# Substitutions in a minibinder against a Pseudoalteromonas outer membrane β-barrel protein

The binder covers a largely hydrophobic stretch of β-sheet, with its adjoining loops, on an outer membrane protein beta-barrel domain-containing protein from Pseudoalteromonas. The 76-residue binder pairs its second strand with a target strand and lays two helices across the sheet.

Target sequence: MKITKHHFFAPLLLCGALNAQAVEFQVATGIGTQYGFLGAQLNAIEGDTKYYVSAGILGAGLGFSTAFSDDKKVAVGAAVSRFFGIFGSHTDITGLTLNYRANGFASRGWDFGIGVGYYERTENSWSSGDRFESGAALTFNVGYAF

Starting binder sequence: DNVEIHILPGMILLKVDDDDDDAKEKAKEIVEKVIEAIIDFLKKVKAIAKNGDDSDELTEKAFIDLLKKIFDIVFN

All structures and effects reported here come from computation, not measurement. Each candidate is built on and compared with the current lead, initially the starting design. Residues belong to the binder unless marked as the target's.

## 1. L8Y, I12V and S55K

L8Y, I12V and S55K together have no predicted effect on binding. In strand 2, V12 keeps isoleucine's backbone hydrogen bond to target L138 and its contact with target F140. Y8 in strand 1 only grazes target R121, and position 55 in helix 2 makes no lasting contact.

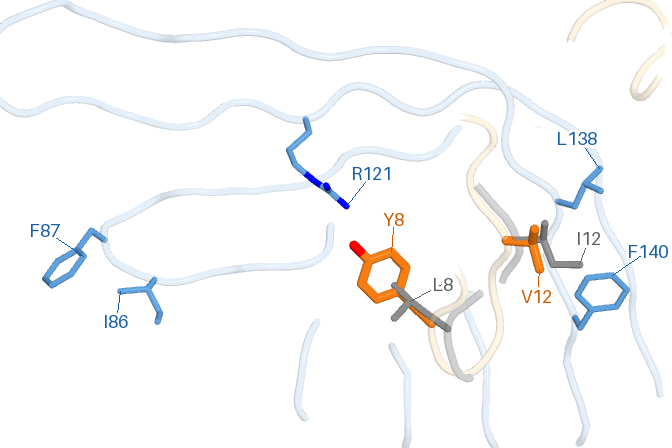
I12V and L8Y near target R121, L138 and F140, with old side chains gray, new ones orange and target residues blue. The close-ups each come from a single predicted structure, whose polar contacts are dashed; the text goes by what most predictions agree on, which may be fewer bonds.

## 2. A49E

With A49E, the target is predicted to be engaged about as well as before. This helix 1 position, previously without a stable contact, now meets target S69 and D70 and hydrogen-bonds to the latter's backbone. Repulsion from target D70 and D71 may cancel the gain.

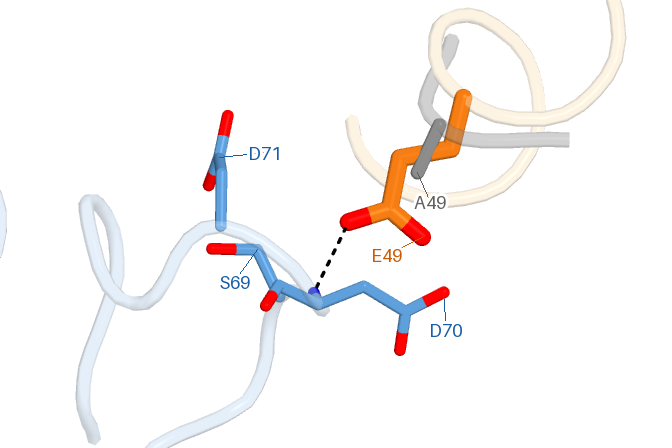
A49E with target S69, D70 and D71.

## 3. H6E

H6E likely tightens binding, according to the prediction. Histidine in strand 1 had no lasting contact, whereas glutamate forms a salt bridge with target R121, which apparently outweighs its proximity to target E133. This candidate becomes the current lead.

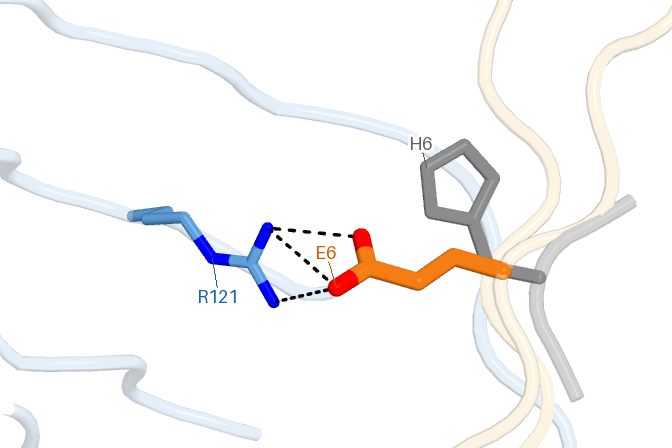
H6E with target R121.

## 4. I12V, K15L and E60L

The computed outcome of I12V, K15L and E60L is negative for binding. In strand 2, K15L trades a salt bridge with target E133 for contact with target Y119. V12 keeps its partners, and position 60 in helix 2 still touches target Y100. The lost charge pair is a plausible cause, but is not tested alone.

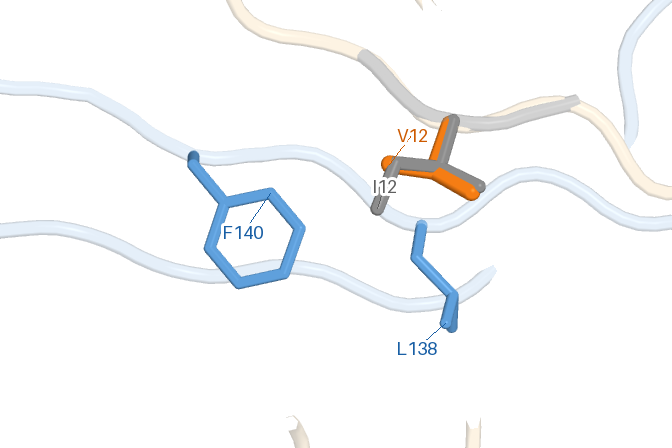
I12V with target L138 and F140.

## 5. P9F, L13Y and V31F

P9F, L13Y and V31F are predicted to be strongly unfavorable. Loop residue F9 adds target L58 to proline's contact with target F37, and F31 in helix 1 presses against target V116, G117 and A136. Y13 in strand 2 hydrogen-bonds to target R121 but loses target A137, while L66 leaves target I114. Three larger rings may disturb the fit, though none can be singled out.

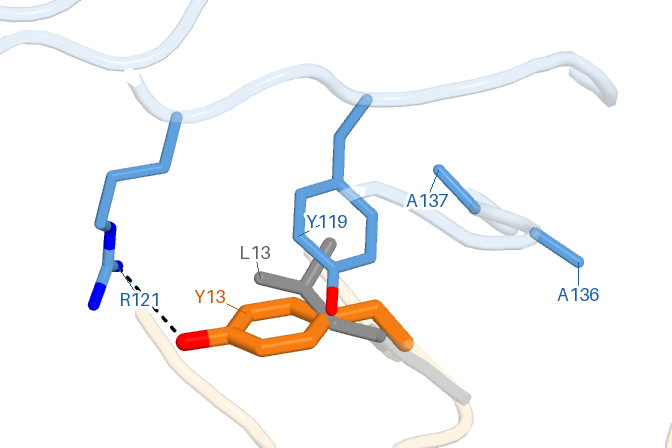
L13Y with target Y119, R121, A136 and A137.

## 6. G10T

With G10T, the modelled binder engages the target less well than the current lead. Threonine keeps this loop position's backbone hydrogen bond to target F140 and reaches target I31 and G32, but M11 loses target T33. The turn into strand 2 may need glycine's small size or backbone freedom.

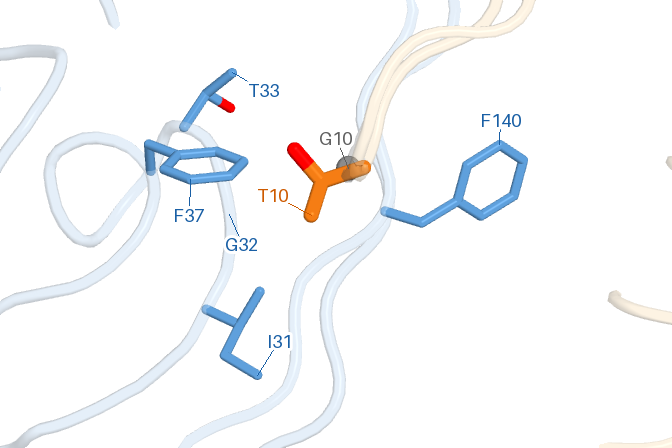
G10T with target I31, G32, T33, F37 and F140.

## 7. I35L

I35L leaves predicted binding on par with the current lead. In helix 1, leucine rests on target V116, which isoleucine only brushed, while D56 loses some contact with target K73. The lead is unchanged.

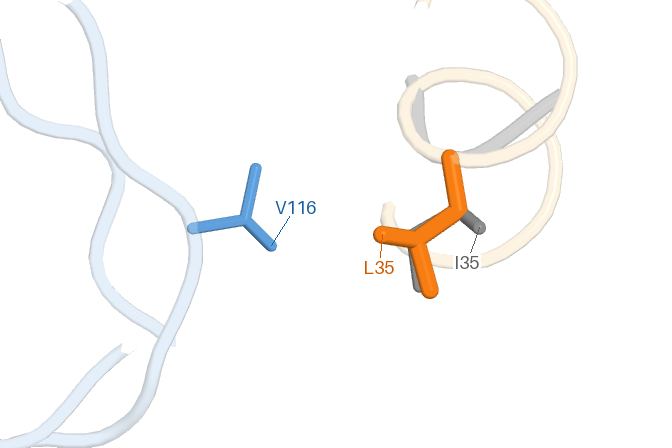
I35L with target V116.

## 8. I38S, D56F and V74S

For I38S, D56F and V74S, the computed outcome is strongly negative. S38 in helix 1 retains only a glancing contact with target I114. F56 in helix 2 gives up the salt bridge to target K73 and touches target A102 instead. Binder position 74 skims target L138 either way. Lost hydrophobic bulk and the broken charge pair could both contribute.

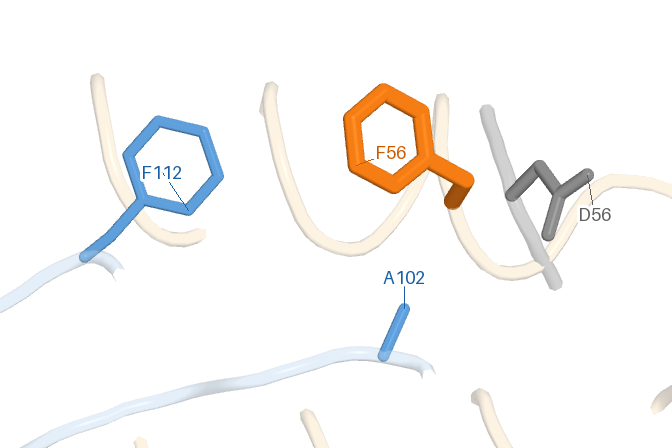
D56F with target A102 and F112, the old binder superimposed on the new pose.

## 9. I12V, L13F and A49V

I12V, L13F and A49V together are favorable in the prediction. F13 keeps leucine's contacts with target Y119 and A137 and extends to target T91, I93 and R121. V49 meets target D71 and V12 keeps its partners, while V45 and K46 lose target F68. The ring's wider coverage may help, but no substitution is isolated. All three join H6E in the current lead.

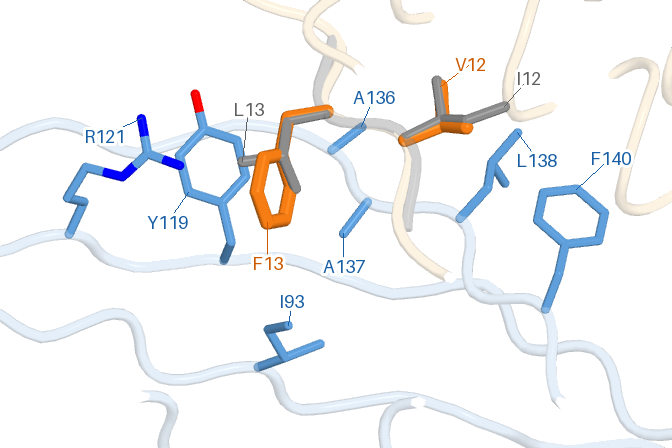
L13F and I12V with target I93, Y119, R121, A136, A137, L138 and F140.

## 10. T59I

With T59I, predicted engagement matches the current lead. Both side chains lie against target Y100 from helix 2, suggesting that this contact needs neither threonine's hydroxyl nor extra hydrophobic bulk.

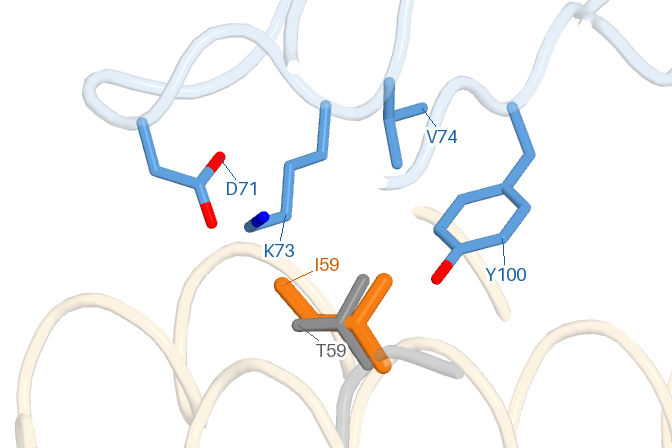
T59I with target D71, K73, V74 and Y100.

## 11. F13Y

F13Y is expected to loosen binding. Tyrosine keeps most of phenylalanine's partners but loses target R121, and M11 loses target I93. The added hydroxyl may shift the ring or be costly to bury in this mostly nonpolar patch.

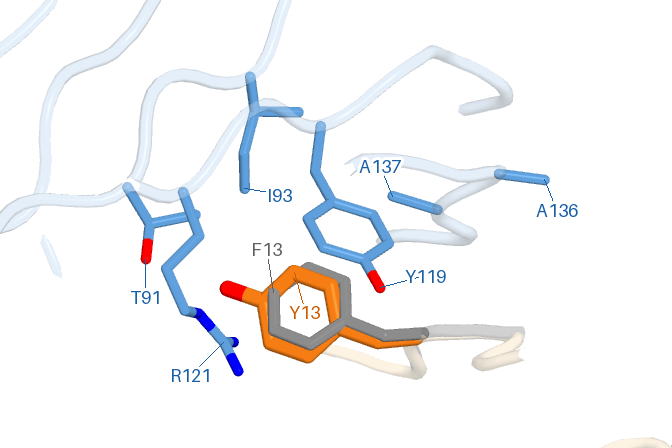
F13Y with target T91, I93, Y119, R121, A136 and A137.

## 12. I35L

On the updated lead, the computed outcome of I35L is flat. Isoleucine and leucine both contact target V116 here, so the two isomers appear interchangeable.

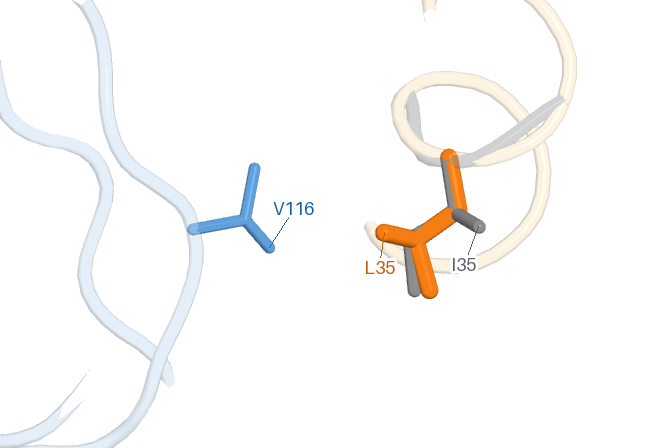
I35L with target V116.

## 13. M11A

M11A has essentially no predicted effect. Methionine in strand 2 covers target T33, F37, F83 and I93, whereas alanine makes only faint contacts. P9 also loses target F37, while K46 regains target F68. The contacts do not explain why so large a deletion is tolerated.

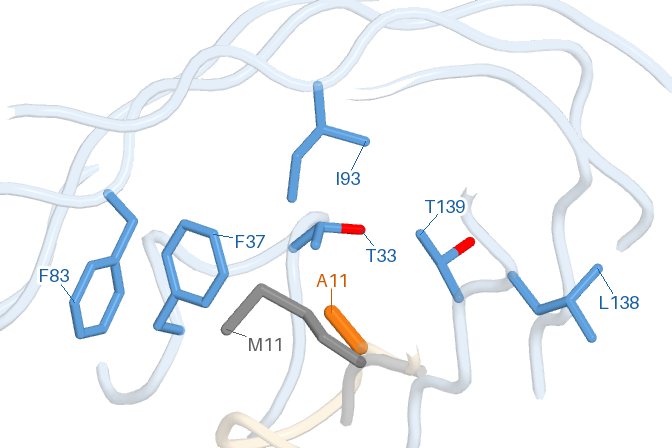
M11A with target T33, F37, F83, I93, L138 and T139.

## 14. F13E

With F13E, the target is predicted to be held less well. Glutamate keeps target Y119 and forms a salt bridge with target R121, but E6 loses its own bridge to that arginine. E13 also abandons target T91, I93 and A137 and lies near target E133. The substitution appears to relocate an existing charge pair at the cost of nonpolar contact.

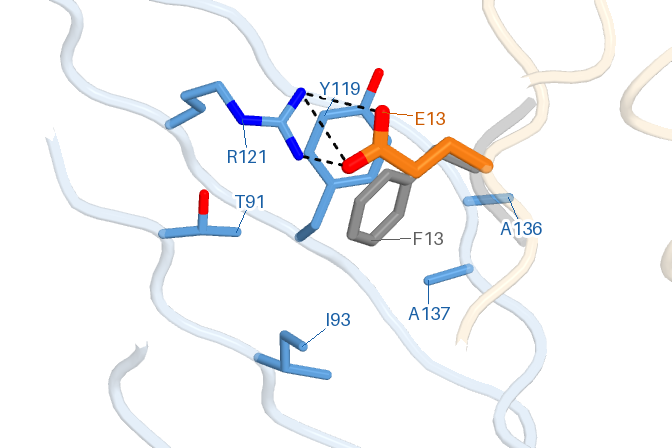
F13E with target T91, I93, Y119, R121, A136 and A137.

## 15. F13L, V49E and T59I

F13L, V49E and T59I give predicted binding comparable to the current lead. L13 retreats to target Y119 and A137, E49 hydrogen-bonds to the backbone of target D70, and I59 stays on target Y100. V45 and K46 recover target F68. These gains may offset the smaller side chain at 13, or leucine may simply suffice.

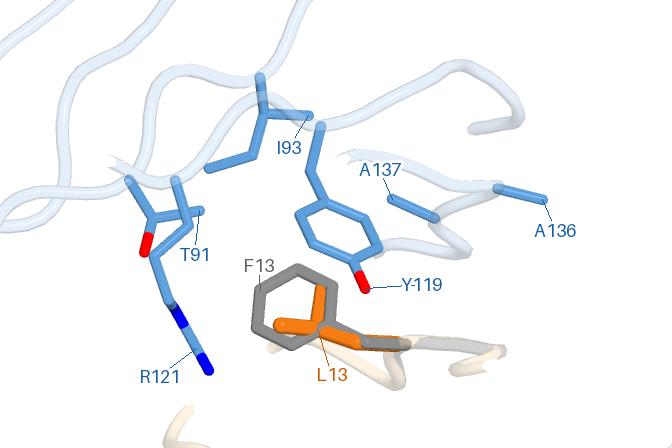
F13L with target T91, I93, Y119, R121, A136 and A137.

## 16. E6M

The computed outcome of E6M is strongly negative. Uncharged methionine only grazes target R121, so the salt bridge disappears, and F13 also loses contact with that arginine. Together with H6E, this suggests that the charge pair both attracts the target and positions its arginine.

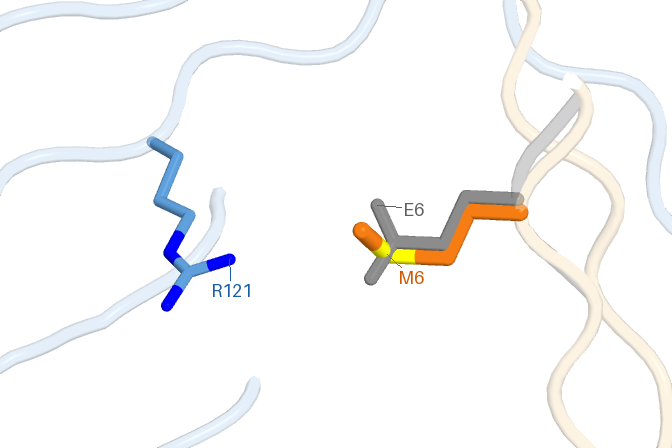
E6M with target R121.

## 17. P9A, V34I and E60Q

P9A, V34I and E60Q are predicted to be unfavorable. The three positions keep their respective contacts with target F37, L138 and Y100. Elsewhere, I70 gains target L138, but I35 loses target V116 and L66 loses target I114. A looser loop or displaced helices could be responsible, and the individual contributions are unresolved.

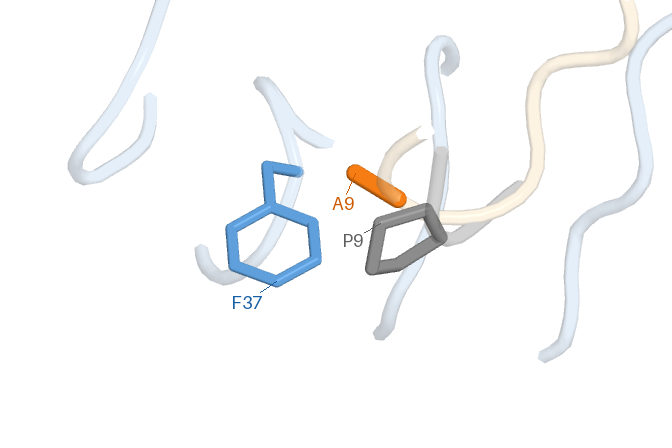
P9A with target F37.

## What the target wants from a binder

Candidate 9 is the best design overall. It carries H6E, I12V, L13F and A49V, has a confidently modelled interface, and is predicted to bind far better than the start.

Final binder sequence: DNVEIEILPGMVFLKVDDDDDDAKEKAKEIVEKVIEAIIDFLKKVKAIVKNGDDSDELTEKAFIDLLKKIFDIVFN

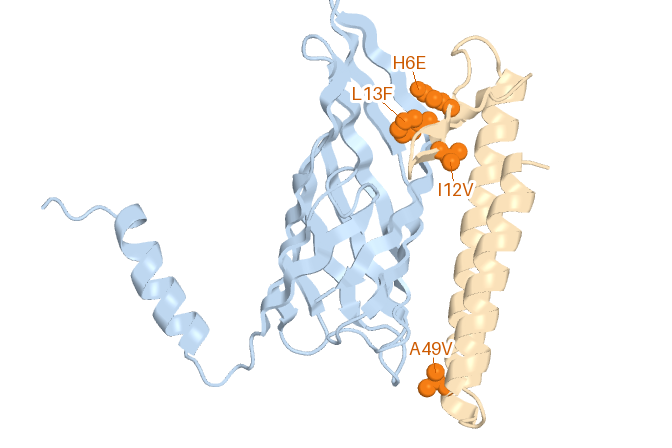
The final complex, with the target pale blue, the binder pale orange and side chains differing from the start as orange spheres.

The predictions favor a paired strand backed by hydrophobic helices. G10, V12 and L14 hydrogen-bond through the backbone to target F140, L138 and A136. V34, I38, F41, L42, F63 and L66 cover the nonpolar sheet, including target L98, I114 and L138, although none is tested alone.

The clearest side-chain preferences are glutamate at 6, facing target R121, and glycine at 10. Position 13 favors phenylalanine, with leucine possibly adequate. K15 and D56 pair with target E133 and K73 and seem worth keeping, though both are replaced only in combinations. Positions 11, 12, 35, 49 and 59 tolerate the alternatives tried.

The predictions argue against removing the charge at 6, threonine at 10, and tyrosine or glutamate at 13. They also disfavor the combinations that replace P9 or put serine at 38. Additional contacts alone do not reliably improve predicted binding.